# Mutating an antibody Fv against a DUF2493 domain-containing protein

The target is a DUF2493 domain-containing protein from Pseudomonadota: MTIIVCGGRHFSNYSYLHGFLNCLNIIRPITRIRHGNASGADTYADEWARNLGIPREPCPAHWVRYGKAAGPIRNGDMLSMGDVDLVVAFPGGRGTADMVEQAKAAGVGVILA

The starting Fv, with each chain numbered sequentially: VH: QVQLVQSGAEVKKPGSSVKVSCKASGGSLKGAFISWVRQAPGQGLEWMGWIITTFGLINYAQKFQGRVIITADESSNTAYMELNSLKSEDTAVYYCAKNRGDDVTFYFDPSSFIMEIWGQGTMVTVSS VL: DIVLTQTPLSLPVSLGDQASISCRSSQSFVSGDGETYLHWYLQKPGQSPKLLIYKVSNRASGVPDRFSGSGSGTDFTLKISRVEAEDLGVYFCSQQQLLITFTFGAGTKLELK

The predicted pose of the binder on its target:
Amino acid sequence: MTIIVCGGRHFSNYSYLHGFLNCLNIIRPITRIRHGNASGADTYADEWARNLGIPREPCPAHWVRYGKAAGPIRNGDMLSMGDVDLVVAFPGGRGTADMVEQAKAAGVGVILA
Amino acid sequence: QVQLVQSGAEVKKPGSSVKVSCKASGGSLKGAFISWVRQAPGQGLEWMGWIITTFGLINYAQKFQGRVIITADESSNTAYMELNSLKSEDTAVYYCAKNRGDDVTFYFDPSSFIMEIWGQGTMVTVSS
Amino acid sequence: DIVLTQTPLSLPVSLGDQASISCRSSQSFVSGDGETYLHWYLQKPGQSPKLLIYKVSNRASGVPDRFSGSGSGTDFTLKISRVEAEDLGVYFCSQQQLLITFTFGAGTKLELK
Repeated sequence: MTIIVCGGRHFSNYSYLHGFLNCLNIIRPITRIRHGNASGADTYADEWARNLGIPREPCPAHWVRYGKAAGPIRNGDMLSMGDVDLVVAFPGGRGTADMVEQAKAAGVGVILA
Repeated sequence: QVQLVQSGAEVKKPGSSVKVSCKASGGSLKGAFISWVRQAPGQGLEWMGWIITTFGLINYAQKFQGRVIITADESSNTAYMELNSLKSEDTAVYYCAKNRGDDVTFYFDPSSFIMEIWGQGTMVTVSS
Repeated sequence: DIVLTQTPLSLPVSLGDQASISCRSSQSFVSGDGETYLHWYLQKPGQSPKLLIYKVSNRASGVPDRFSGSGSGTDFTLKISRVEAEDLGVYFCSQQQLLITFTFGAGTKLELK
């Protein structure tokens, strides 16, 4: 499955995130991850996928171009690229909450990890 | 309130299979967490596996991997547990259990895995 | 896998006694939300298990306040301040780890002397 990973920029529990994704991968194989290319959870998810040879799709926000709207726009873009089976949200702030809200509106299921 | 009603007692021979049903009433299994737990006579509780009906996520306890099949049919509002290659040690009461979460949630958090609503149990006896 | 050890396995009481049941886990586990998912169930004779306490100390709906849960790390306790006849049965602790697995203690039978 293709998943979006999100979470806080200050999320620091690398072992928890890797353990969670390892278990999810056993339950239903993860064939691609998509993330916002931020620090914290996004970086740890990218490293997890790299270590396993799983394709990664970093989706950075364009802060210079869109200012405050860059995060929400990028989150919407990650969903509209298509082929998303699940959003996995690790503890985070407003950006994570926005990703969850947009996923629900798009009919994409969310696991709050 | 959601209630879970399970299929009736069964007597099976070793080597056969059993499929226990768990039908929800007063609510929907859409987006639900359904878990299966068994209890051998005079013994404790043993978790077998779960399904999240959203996304078709299914997990089995290692002991039952390869012998148990957990499914759900949203059209009939019924979850199923099938146990294959039955042995006498599989004689037990089989329970389905559901989270309290509502019928329309698109997301799960760790609280979504709490087994709050239980079926009445189904006795499966495996004897030669 | 986590192993849950309950003590005692049998607890004879008189009605009106205080009862205390221990559950010890082989390892500590805290979920991403900072909570410990350690639960208590009561199974009365001939009945399905019933949730009493969830997340260490929270009483489930309809559970009398004579039931209380406590603990942290690897050590957890269920207390009944004044045992009533309807409290007799087998008490199970249960622990949830990640997305993944559930374990039950072997049970503690609360019975009359």

Structures and outcomes alike are computed predictions, with no measured affinities behind them.

## Round 1: heavy L57I and F108D

The calculation strongly disfavors heavy L57I with F108D, so the starting design remains our reference, the best so far. In the reference, heavy L57 (CDR-H2) rests against target L24, I27 and R28, while heavy F108 (CDR-H3) forms backbone hydrogen bonds with target V110 and L112. The variant cannot be placed reliably, and either mutation could be responsible.

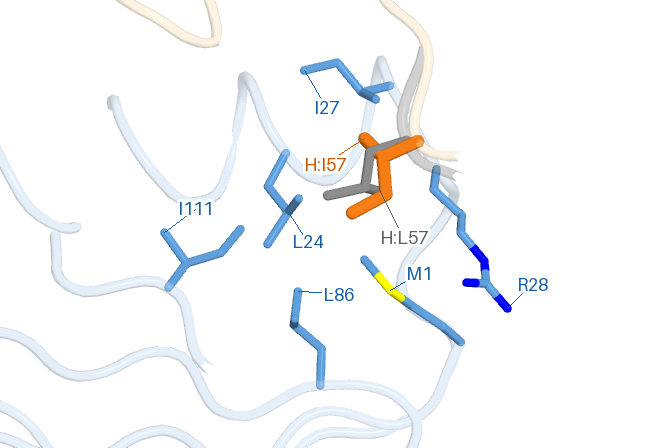
Heavy L57I overlaid on the reference pose, with the old side chain gray, the new one orange, and target residues including L24, I27 and R28 blue. These views use one predicted model apiece and draw its polar contacts as dashes; some don't hold up in repeat predictions, and the text doesn't count them.

## Round 2: heavy F55Y and light F29W

Heavy F55Y with light F29W is also strongly disfavored and dropped. Heavy F55 (CDR-H2) touches target L86 and G109 and makes a backbone hydrogen bond to R28; light F29 (CDR-L1) has no consistent contact. No dependable pose emerges to show which change does the harm.

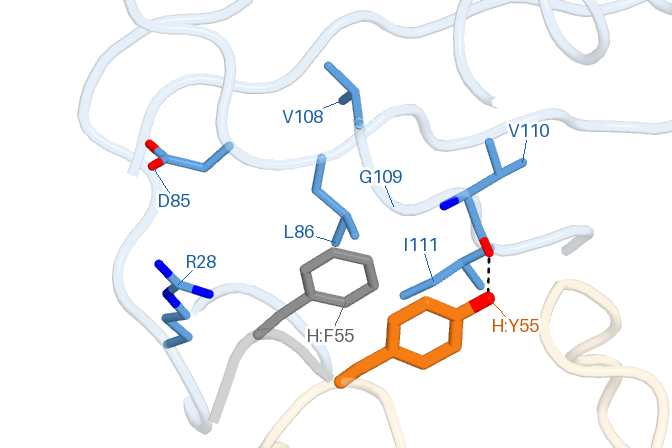
Heavy F55Y beside target R28, L86 and G109.

## Round 3: heavy F106I and light L99M

Pairing heavy F106I with light L99M is strongly disfavored, and the reference stands. Heavy F106 (CDR-H3) contacts target G107 and pairs backbones with V110. Light L99 (CDR-L3) lies against the target's helical F20 and L24. Both replacements stay hydrophobic, and the uncertain pose leaves the loss unexplained.

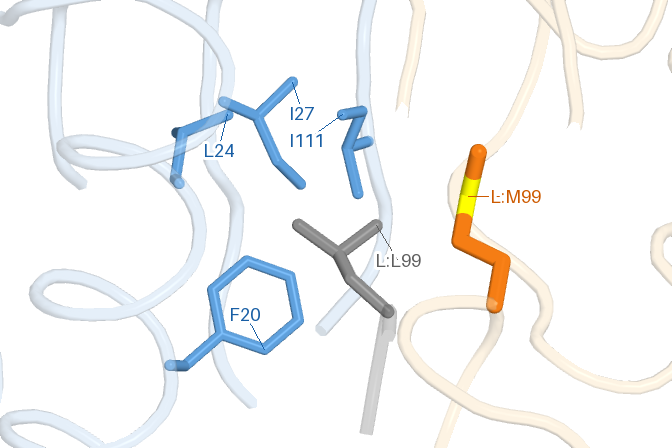
Light L99M overlaid on the reference pose, near target F20 and L24.

## Round 4: heavy V104D

Heavy V104D is favored and becomes the reference. This CDR-H3 valine has no steady partner, whereas aspartate forms a salt bridge with target K104, on a helix. The charge pair probably explains the gain. Heavy F108 also picks up contact with target I111.

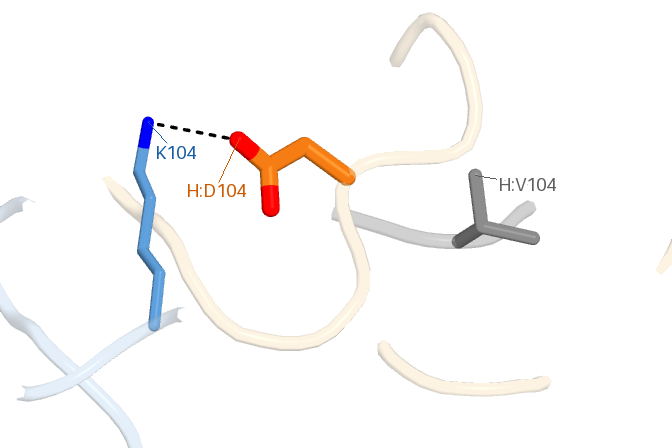
Heavy V104D with target K104.

## Round 5: heavy F106I and light G32S

The calculation disfavors heavy F106I with light G32S, so neither is kept. Heavy I106 retains the backbone bond to target V110 but trades G109 for K104. In CDR-L1, serine replaces glycine's backbone bond to target Y16 with packing against Y16 and P91 and a hydrogen bond to the A113 backbone. Hydrophobic contacts with target F20, L24 and I111 are lost elsewhere, which may outweigh these additions.

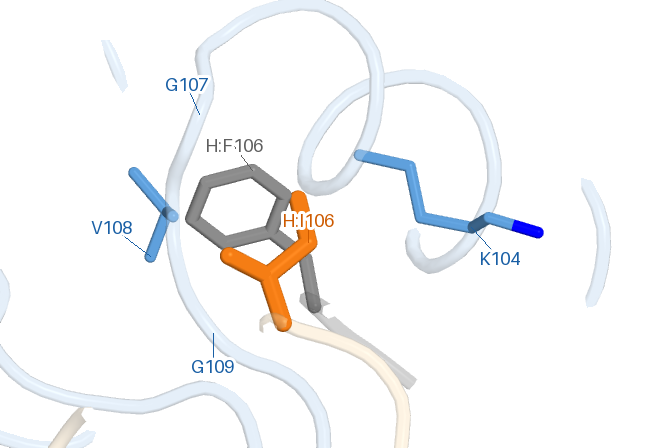
Heavy F106I near target K104, G107 and G109.

## Round 6: heavy N59I and light F29W

Heavy N59I plus light F29W is strongly disfavored and discarded. Heavy N59 (CDR-H2) leans on target I27 in the reference, but the variant has no trustworthy pose. Light F29W, shared with round 2, is suspect, although neither round isolates it.

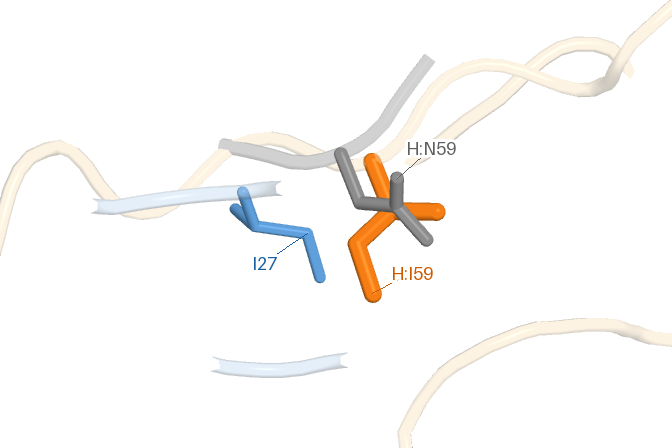
Heavy N59I beside target I27.

## Round 7: heavy F108I

The calculation favors heavy F108I, which carries forward. Both residues pair backbones with target V110 and L112 and lie against I111, so the contacts alone do not explain the gain. Beta-branched isoleucine may better suit an extended backbone running alongside this target strand.

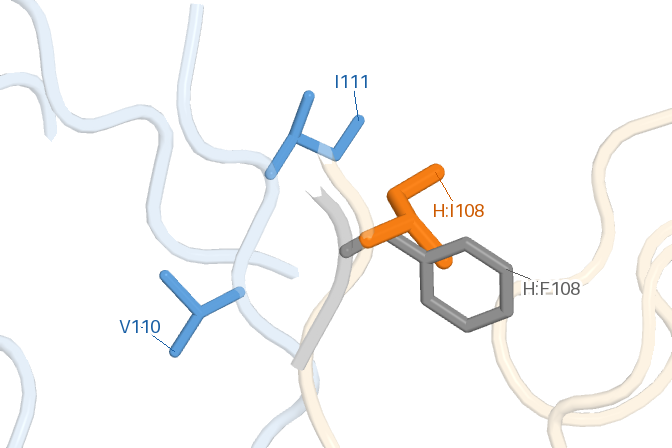
Heavy F108I with target V110 and I111.

## Round 8: heavy I108D

Heavy I108D is strongly disfavored, and isoleucine stays. No reliable pose remains. Aspartate would put a charge against hydrophobic target I111 and is a poor strand former, so it plausibly disrupts the backbone pairing. This could also account for round 1.

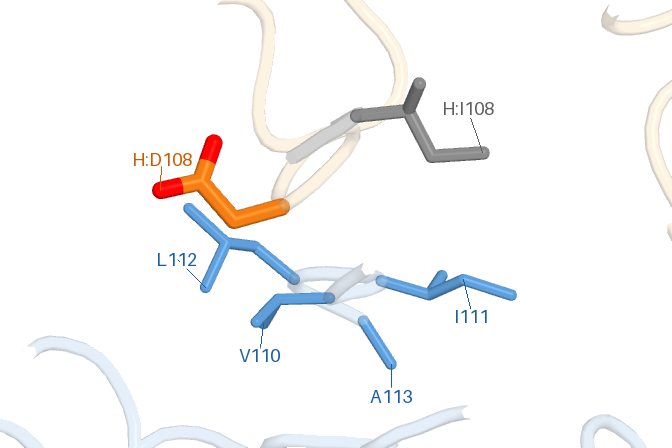
Heavy I108D overlaid on the reference pose, along target V110, I111 and L112.

## Round 9: heavy F55N

Heavy F55N is disfavored, leaving the reference unchanged. Phenylalanine now covers target L86, G109, V110 and I111, while asparagine only grazes R28 and L86 and loses the backbone bond to R28. Although heavy F106 gains contact with target G109, a small polar residue seems a poor match for this nonpolar patch.

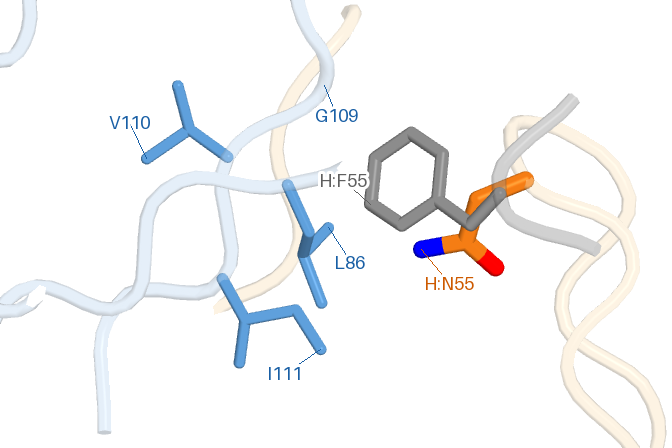
Heavy F55N facing target L86, G109, V110 and I111.

## Round 10: heavy P110I and F113L

Together, heavy P110I and F113L are favored and enter the reference. Within CDR-H3, proline only brushes target L112; isoleucine packs against F20, L112 and A113 and adds a backbone bond with L112. Unlike proline, it has a backbone NH, which may help extend the strand pairing. Heavy position 113 has no steady contact either way, but could contribute indirectly.

Meanwhile, light G32 shifts its hydrogen bond from target Y16 to N13, heavy N59 leaves target I27, and light L98 leaves target F20.

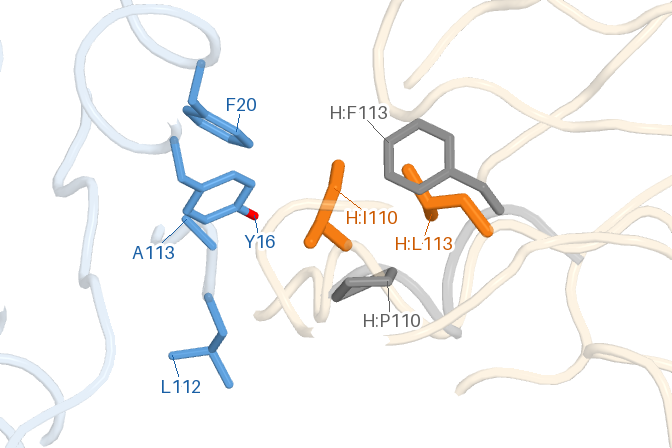
Heavy P110I and F113L with target Y16, F20, L112 and A113.

## Round 11: light G32S

Alone, light G32S is disfavored, so glycine remains. Serine rests against target Y16 but gives up the backbone bond to N13. Heavy N59 regains target I27, while heavy I110 loses its packing against target L112. The losses may cost more than the gains return.

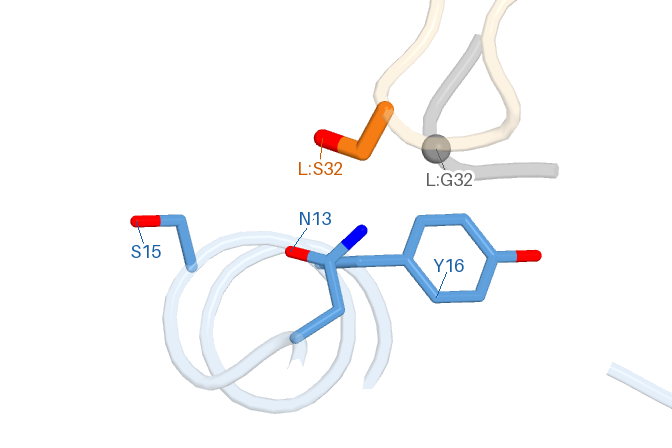
Light G32S near target N13, S15 and Y16.

## Round 12: heavy G56Q

The calculation is essentially indifferent to heavy G56Q, which is not adopted. This CDR-H2 glycine hardly reaches target R28, whereas glutamine lies against it. Added contact need not improve predicted binding.

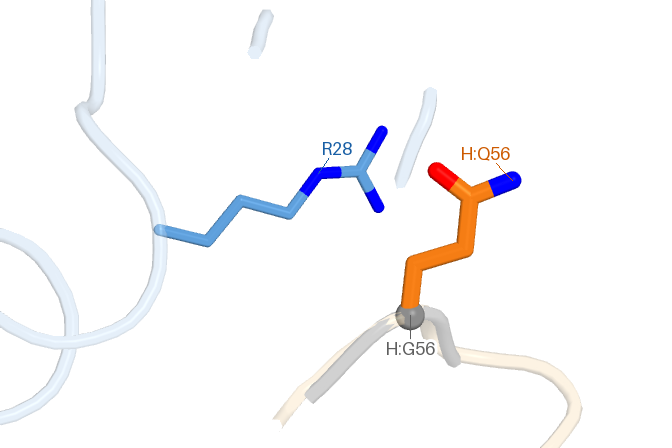
Heavy G56Q beside target R28.

## Round 13: heavy Y107V and D109S

Heavy Y107V with D109S is favored, giving a new reference. In CDR-H3, valine keeps tyrosine's contacts with target V110 and L112 and adds K104. Serine only skims target L112, where aspartate packs, and heavy I110 loses its packing there too. Valine's strand preference or the removal of a charge beside leucine may help; the pair cannot be separated.

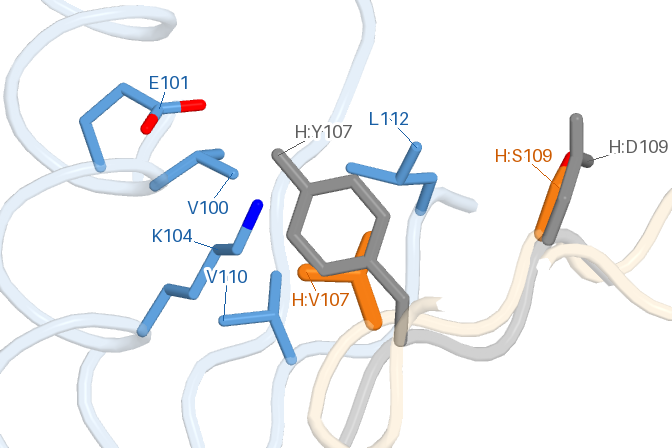
Heavy Y107V and D109S near target K104, V110 and L112.

## Round 14: light G32S

On this background, light G32S is about neutral, and the reference keeps glycine. The bond to target N13 gives way to packing against Y16 and P91 and a hydrogen bond to the A113 backbone. Light L98 also gains target Y16, F20 and C23. Compared with rounds 5 and 11, this suggests that serine's effect depends on the surrounding packing.

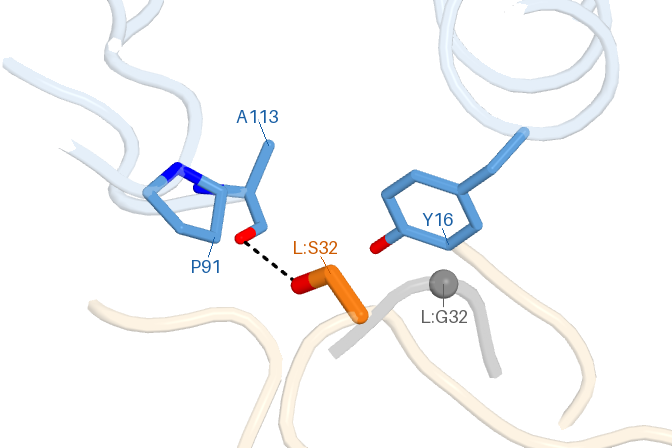
Light G32S near target Y16, P91 and A113, with the old binder overlaid on the new pose.

## Round 15: light S31N

Light S31N is neither favored nor disfavored to any clear degree and is left out. Both side chains at this CDR-L1 position only graze target Y16, consistent with a peripheral role.

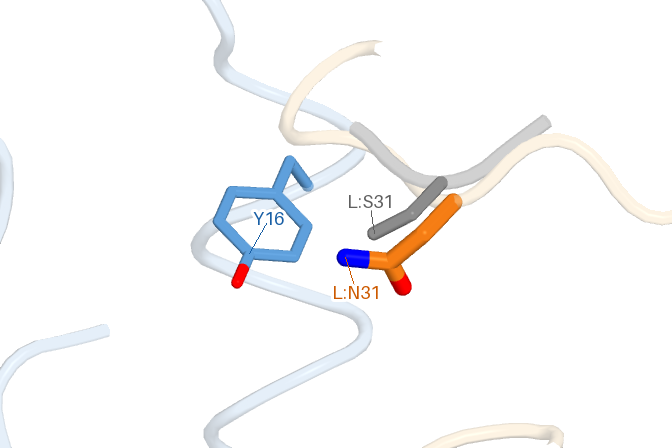
Light S31N beside target Y16.

## The resulting design

The overall best is the round 13 reference, strongly favored over the start and with a confidently predicted interface. It carries heavy V104D, Y107V, F108I, D109S, P110I and F113L.

Its sequence: VH: QVQLVQSGAEVKKPGSSVKVSCKASGGSLKGAFISWVRQAPGQGLEWMGWIITTFGLINYAQKFQGRVIITADESSNTAYMELNSLKSEDTAVYYCAKNRGDDDTFVISISSLIMEIWGQGTMVTVSS VL: DIVLTQTPLSLPVSLGDQASISCRSSQSFVSGDGETYLHWYLQKPGQSPKLLIYKVSNRASGVPDRFSGSGSGTDFTLKISRVEAEDLGVYFCSQQQLLITFTFGAGTKLELK

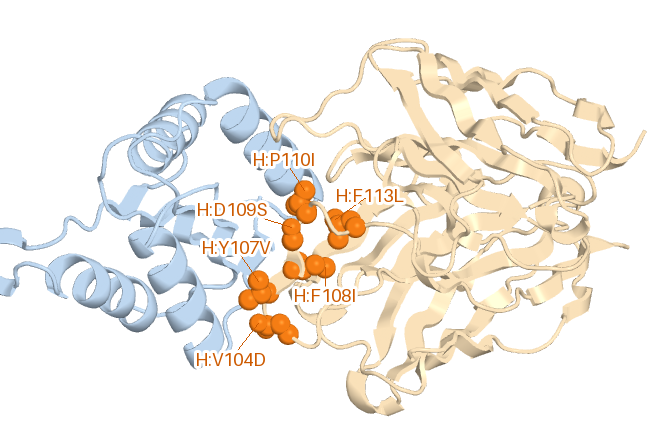
The whole final complex, with the target pale blue, the binder pale orange and the mutated side chains as orange spheres.

## What this target wants

The predictions favor a CDR-H3 that pairs backbones with the target strand from V110 to L112, through heavy 106, 108 and 110. Phenylalanine is retained at heavy 106, and isoleucine is preferred at 108. Beta-branched hydrophobic residues also appear to suit heavy 107 and 110, though each arrives with a second mutation. Aspartate at heavy 104 complements target K104.

Around this core, heavy 55 appears to need a large nonpolar side chain. Heavy W50 and L57 and light L99 and I100 supply hydrophobic cover for the target's helical F20, C23, L24 and I27. At light 32, serine never improves on glycine.

The predictions argue against aspartate at heavy 108 and asparagine at heavy 55. Heavy F55Y, L57I, N59I and F106I and light F29W and L99M also warrant caution, but the evidence against them comes only from paired mutations.